Scientist: The target is the U6 snRNA-associated Sm-like protein LSm5 from Sporadotrichida, possibly just one domain of it: MAASAISQTIGVGHVLPLEVVDKCIGNKVWIMMQGTSEFYGTLRGFDDYLNIVLDEVREYQDSGNGGKRMLVNTLDSMLLNGSHVCMIIPGDAPPPKGENEK

The starting binder is a nanobody: QVQLAESGGGLVQPGGSLRLSCSASGGTDGLIMEGWYRQAPGKQRELVASIFVNPGGRTNYADSVKGRFTISRDNVEKRVYLEMNNLKPEDTAVYYCNAAERRKSYWGQGTQVTVSS

Here is the predicted structure of the unmutated complex.
Amino acid sequence: MAASAISQTIGVGHVLPLEVVDKCIGNKVWIMMQGTSEFYGTLRGFDDYLNIVLDEVREYQDSGNGGKRMLVNTLDSMLLNGSHVCMIIPGDAPPPKGENEK
Amino acid sequence: QVQLAESGGGLVQPGGSLRLSCSASGGTDGLIMEGWYRQAPGKQRELVASIFVNPGGRTNYADSVKGRFTISRDNVEKRVYLEMNNLKPEDTAVYYCNAAERRKSYWGQGTQVTVSS
Repeated sequence: MAASAISQTIGVGHVLPLEVVDKCIGNKVWIMMQGTSEFYGTLRGFDDYLNIVLDEVREYQDSGNGGKRMLVNTLDSMLLNGSHVCMIIPGDAPPPKGENEK
Repeated sequence: QVQLAESGGGLVQPGGSLRLSCSASGGTDGLIMEGWYRQAPGKQRELVASIFVNPGGRTNYADSVKGRFTISRDNVEKRVYLEMNNLKPEDTAVYYCNAAERRKSYWGQGTQVTVSS
């Protein structure tokens, strides 16, 4: 995990972005979209244009005030447009910050 | 409303092969992806393979089945297949067909696959 995590998070060497995403199939990922939308779910699949299908999805909005994220939706699945994907982070998302739960 | 029906499960020896089939009916025009999940006793349900429903749609596989399983789709008959080769005891599970629309998904009833000698 440690050596692979460094390769995934830093993007070093000869690893292409799609090859890194392919290793996440079936695992939890966090997708940051253009703007303030963030999605957490299981990576079901993606295409060559990085259109992404997630399972068991939690949608969050970044409030902009101190980086707190607010859970705004849950969905069985979600298709994300590849042209709006900014970052894909392997691993579990942290739970929403308590100060924004209300 | 999409209805899914699986078939093809059964008992097979290690190293053997099975072909699962899933048919989709009802309002299928909104589907974007279909796939197979599995759940072994005492474990969480996990993705096995998926395929985009467009012609020539990309396939996706969990690492544990790459090179052994092949997903395919007959777009005319709205039927998805999972060819399972070189089966191992750890592949023993209930296999579920899943169909996804943009914001929701549908599940079949599951079909049992048992790999044992």

Where do they meet?

Colleague: The structures and outcomes here are all a model's predictions, plausible but never measured. Numbering runs sequentially along each chain, without an antibody scheme. The site lies mostly on target strands. The binder's CDR1, CDR2 and framework cover target R44 through D48 and nearby V53 and D55, while CDR3 reaches R44 and runs alongside L75 to L79.

Scientist: What's the likely effect of the binder mutations S50T and N98S?

Colleague: Likely a gain in predicted binding, so this candidate becomes the parent sequence. In CDR2, T50 rests against target R44 and hydrogen-bonds to its backbone, as serine does. In CDR3, S98 gives up asparagine's hydrogen bond and only grazes R44, while binder S105 gains a bond to it. Binder I32 also reaches target V53, and binder R102 pairs backbones with target M78. A shorter residue at 98 may give R44 room, but this pair doesn't isolate either mutation.

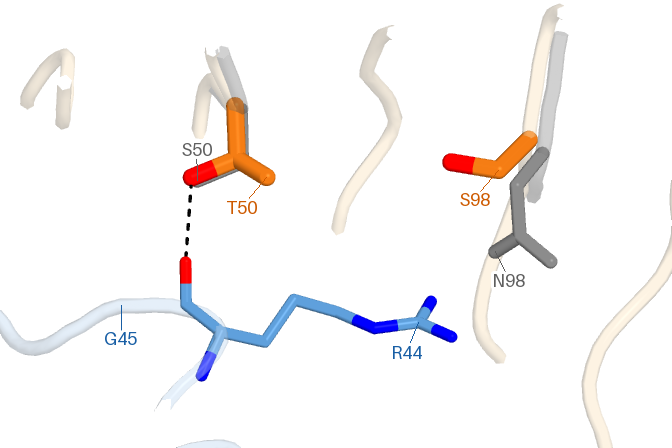
S50T and N98S beside target R44 and G45, with old side chains gray, new ones orange and target residues blue. The close-ups each come from a single predicted structure, whose polar contacts are dashed; some don't hold up in repeat predictions, and the text doesn't count them.

Scientist: Does binding rise after M33S?

Colleague: Yes, it is predicted to rise, and S33 joins the parent sequence. This CDR1 methionine lies against target R44, G45 and V53. Serine contacts only R44, but hydrogen-bonds to it through both backbone and side chain. Binder S98 now does likewise, while Y37 and S105 lose their bonds to R44. The CDR3 backbone gains a bond to target S77 and loses the one to M78. A small polar partner seems to suit the arginine better than a long hydrophobic one.

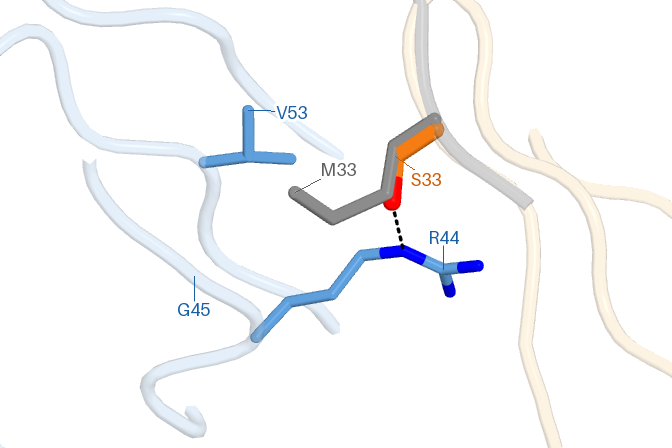
M33S with target R44, G45 and V53.

Scientist: Gain, loss or no change from V53A and R58K in the binder's CDR2?

Colleague: No real change is predicted, so neither is kept. Binder position 53 has no lasting target contact either way. K58 retains arginine's hydrogen bond to the target F46 backbone and its contact with D47, but loses the packing against F46 and the salt bridge to D48. Binder R102 loses its backbone bond to target L79, and binder D63 approaches the similarly charged target D22. The salt bridge appears dispensable.

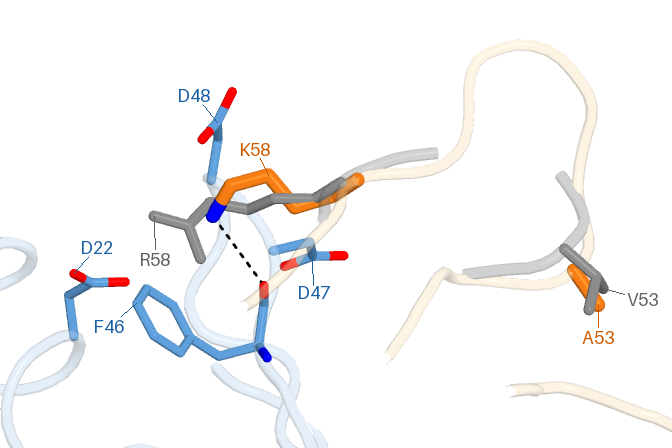
Binder R58K and V53A with target D22, F46, D47 and D48.

Scientist: What should we expect from R58H, A100V, R103Y and S105N?

Colleague: A large loss in predicted binding. In the parent sequence, R58 pairs with target D48, while in CDR3, A100 touches target R44, R103 lies against L75, and S105's backbone bonds to D76. The candidate can't be placed reliably, so its contacts are unknown. Branched valine might crowd R44, but any of the four could be responsible.

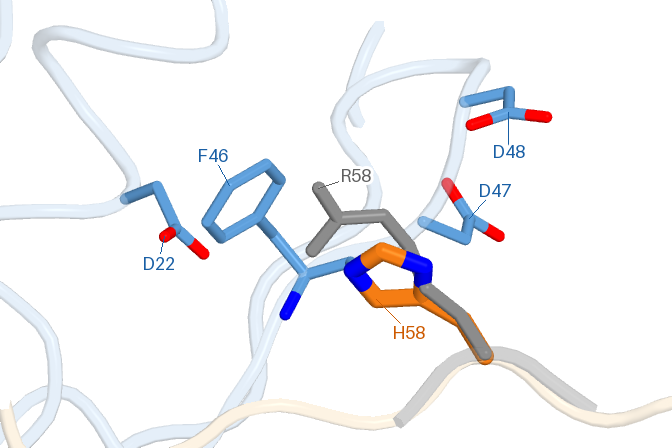
R58H overlaid on the parent's pose, with target D22, F46, D47 and D48.

Scientist: Does R103G alone raise binding?

Colleague: No, predicted binding stays flat, and the parent sequence stands. Arginine's contact with target L75 gives way to backbone hydrogen bonds with D76 and S77, while binder R102 loses its bond to target L79. Glycine's flexibility may let CDR3 settle along the strand, in a roughly even trade.

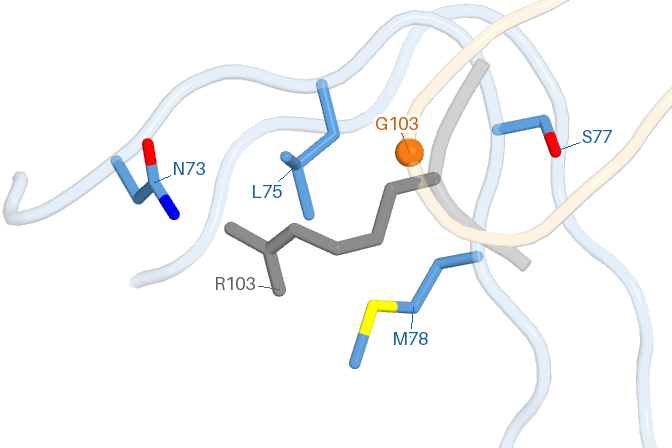
R103G with target N73, L75, S77 and M78.

Scientist: Is S98R a gain, a loss or neither?

Colleague: A large predicted loss. S98 hydrogen-bonds to target R44 through backbone and side chain, whereas the arginine candidate has no dependable binding geometry. A long, positive residue beside R44 plausibly brings both crowding and repulsion.

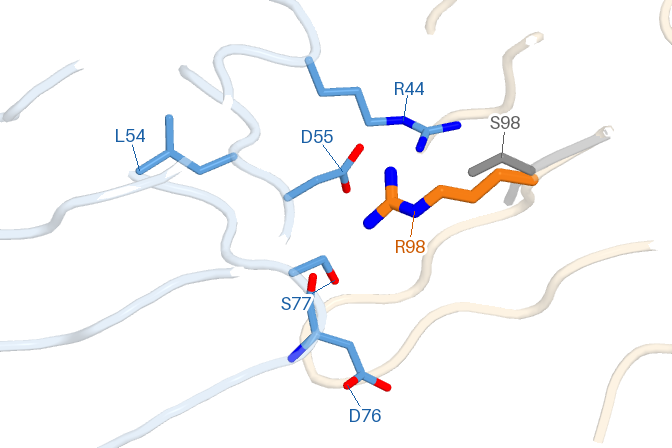
S98R overlaid on the parent's pose, with target R44, L54, D55, D76 and S77.

Scientist: What's the likely effect of the reversion T50S?

Colleague: Likely no real change in modelled binding, so T50 stays. Both residues touch target R44 and bond to its backbone, although binder S33 loses its own backbone bond to R44 here. Threonine's extra methyl seems unimportant. That suggests N98S drives the first gain, though position 33 differs between the two comparisons.

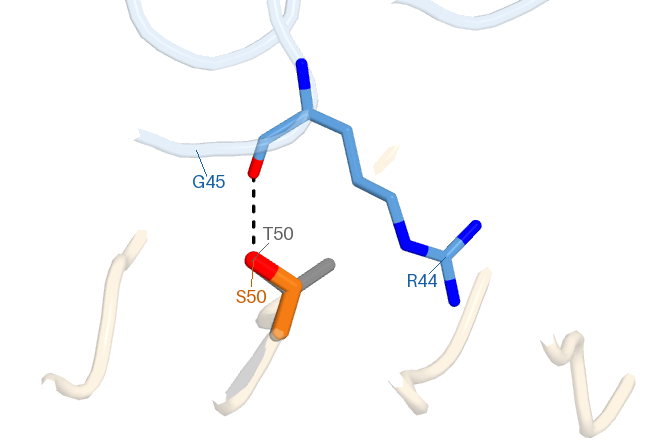
T50S with target R44 and G45.

Scientist: Does binding rise with T50I, F52Y, A100P and R103M?

Colleague: No, it is predicted to fall sharply, with no trustworthy complex to inspect. Isoleucine removes the hydroxyl beside target R44. Tyrosine adds one to a CDR2 ring that lies across target G45, F46, D47 and V53. Proline constrains CDR3 next to R44, and methionine replaces the arginine against L75. Their effects can't be separated.

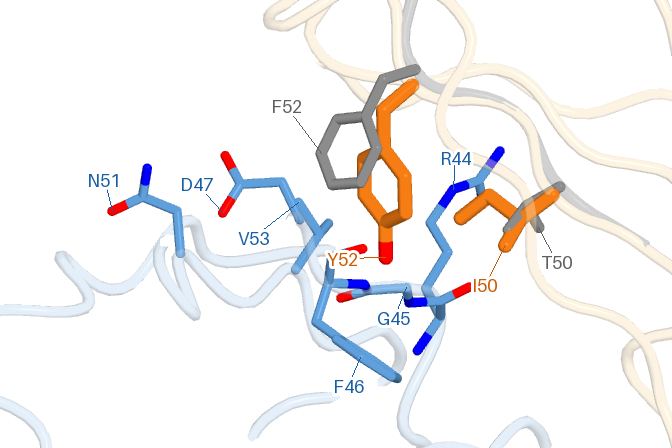
F52Y and T50I overlaid on the parent's pose, with target R44, G45, F46, D47, N51 and V53.

Scientist: Gain, loss or no change from S33D, T50S, N54D and R103G?

Colleague: A large computed loss, and the binder's placement is uncertain. T50S and R103G are each neutral alone, which casts suspicion on the aspartates. N54 in CDR2 makes no stable contact, whereas S33 bonds to target R44. Aspartate might seem a natural partner for arginine, but burying a charge demands precise geometry, and target D47 and D48 could repel the added acids. Neither explanation is established.

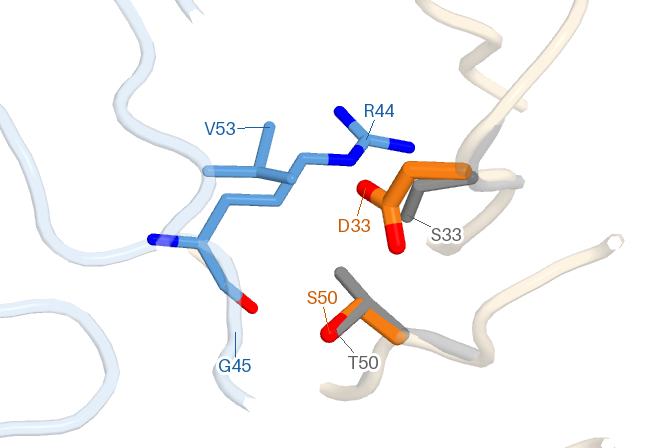
S33D and T50S overlaid on the parent's pose, with target R44, G45 and V53.

Scientist: What is S105R likely to do?

Colleague: Predicted binding drops steeply. S105 bonds to target D76 through its backbone, which arginine could also do, so that contact doesn't explain the result. No reliable structure emerges, but bulk and positive charge near target R44 are possible causes.

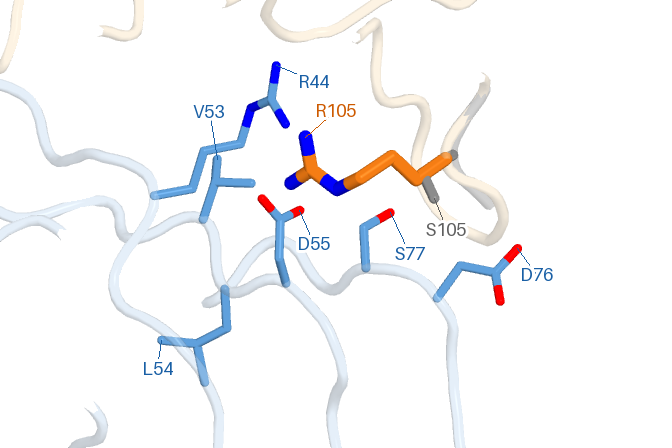
S105R overlaid on the parent's pose, with target R44, V53, L54, D55, D76 and S77.

Scientist: Does combining T50S, G56A, R58K and R103G raise binding?

Colleague: Yes, predicted binding rises, and all four enter the parent sequence. S50 keeps its hold on target R44. K58 still bonds to F46 and touches D47, without the D48 salt bridge. G103 exchanges the L75 contact for backbone bonds to D76 and S77. Binder S33 and R102 lose their backbone bonds, and binder D63 nears target D22.

These contacts don't explain the gain, since three of the mutations also appear in neutral candidates. The newcomer, G56A in CDR2, has no persistent contact before or after. Alanine might stiffen the loop, or the mutations might help only together.

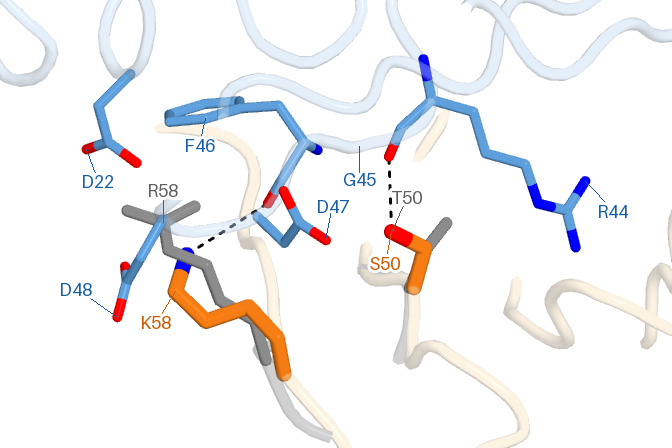
R58K and T50S with target D22, R44, G45, F46, D47 and D48.

Scientist: Do E34Q and G35E bring a gain, a loss or no change?

Colleague: A large predicted loss against the new parent sequence. Both original CDR1 residues only brush target R44, and the candidate has no convincing fit. Glutamate may not fit where glycine sits, or losing E34's charge may disturb the nanobody itself.

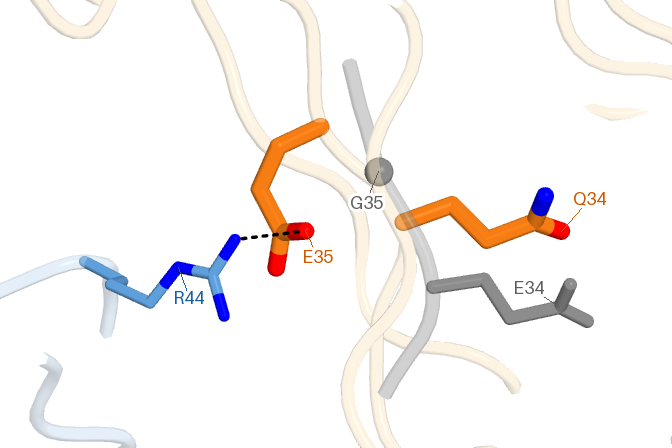
G35E and E34Q with target R44.

Scientist: What's the likely effect of S98P?

Colleague: Likely a large loss in modelled binding, with no clear bound arrangement. Proline removes the hydroxyl that bonds to target R44 and restricts a backbone that also bonds to it. It may distort the base of CDR3 as well.

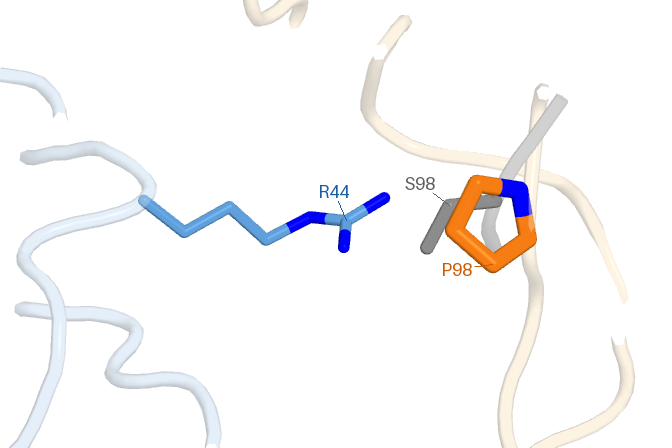
S98P overlaid on the parent's pose, with target R44.

Scientist: Does binding rise when S98P comes with E101R?

Colleague: No, it is predicted to fall far below the parent sequence's. E101 in CDR3 bonds through its backbone to target S77, and the new contacts can't be determined. S98P alone is enough for such a loss, so we learn only that E101R doesn't rescue it.

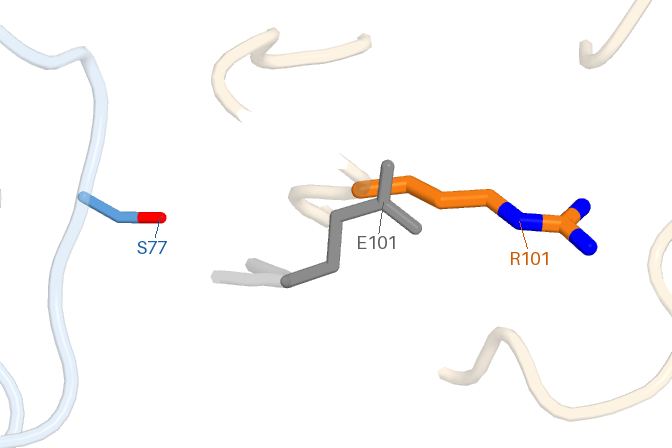
E101R overlaid on the parent's pose, with target S77.

Scientist: Gain, loss or no change from G35L, K58Y, S98G and G103S?

Colleague: A heavy predicted loss, without a credible complex. Leucine adds bulk near target R44, while G98 lacks the hydroxyl that bonds to it. Tyrosine removes a positive charge beside target D47, and S103 may resist the backbone shape that pairs with D76 and S77. No single mutation can take the blame.

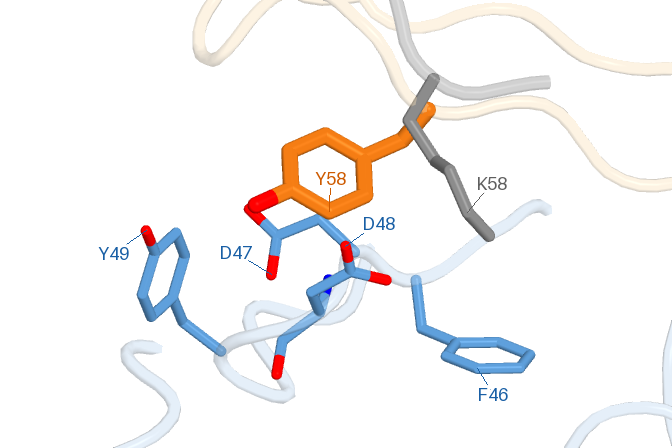
K58Y overlaid on the parent's pose, with target F46, D47, D48 and Y49.

Scientist: What should we expect from I32M, S33Q, A100Q and G103F?

Colleague: Much weaker predicted binding, with the interface unresolved. In the parent sequence, I32 in CDR1 sits against target V53 and L79, S33 and A100 flank R44, and G103 follows D76 and S77. Every replacement is longer, so crowding is a reasonable guess, though we can't say where.

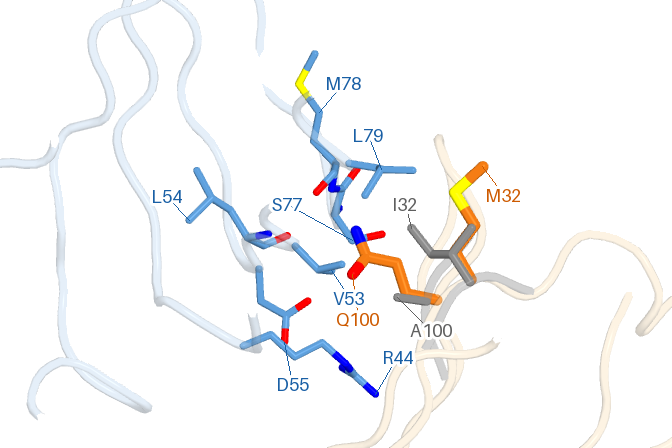
A100Q and I32M overlaid on the parent's pose, with target R44, V53, L54, D55, S77, M78 and L79.

Scientist: Which candidate is best overall?

Colleague: The one formed by adding T50S, G56A, R58K and R103G: QVQLAESGGGLVQPGGSLRLSCSASGGTDGLISEGWYRQAPGKQRELVASIFVNPAGKTNYADSVKGRFTISRDNVEKRVYLEMNNLKPEDTAVYYCSAAERGKSYWGQGTQVTVSS

It differs from the start by M33S, G56A, R58K, N98S and R103G, with position 50 back to serine. Its predicted binding is far better than the start's, and its interface is modelled with confidence.

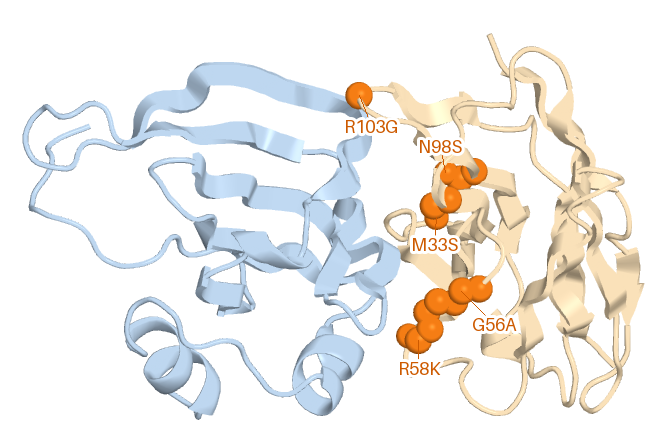
The whole final complex, with the target pale blue, the binder pale orange and side chains that differ from the start as orange spheres.

Scientist: So what does this target want from a binder?

Colleague: The predictions favor small residues around target R44: serine at binder positions 33 and 98, and serine or threonine at 50. The best design also keeps G35 and A100 there, and uses hydrophobic I32 and F52 to cover target V53 and its surroundings, though none of those four is varied alone.

At binder 58, lysine or arginine appears to suit the acidic patch at target D47 and D48. CDR3 holds target D76 and S77 through its backbone, with glycine accepted at 103. Framework Y37, L47, N60 and K66 supply further contacts, but alternatives are untested.

The predictions most clearly disfavor arginine at 98 or 105 and proline at 98. Less certainly, because those mutations come in groups, they argue against larger or charged side chains at 33, 35 and 100.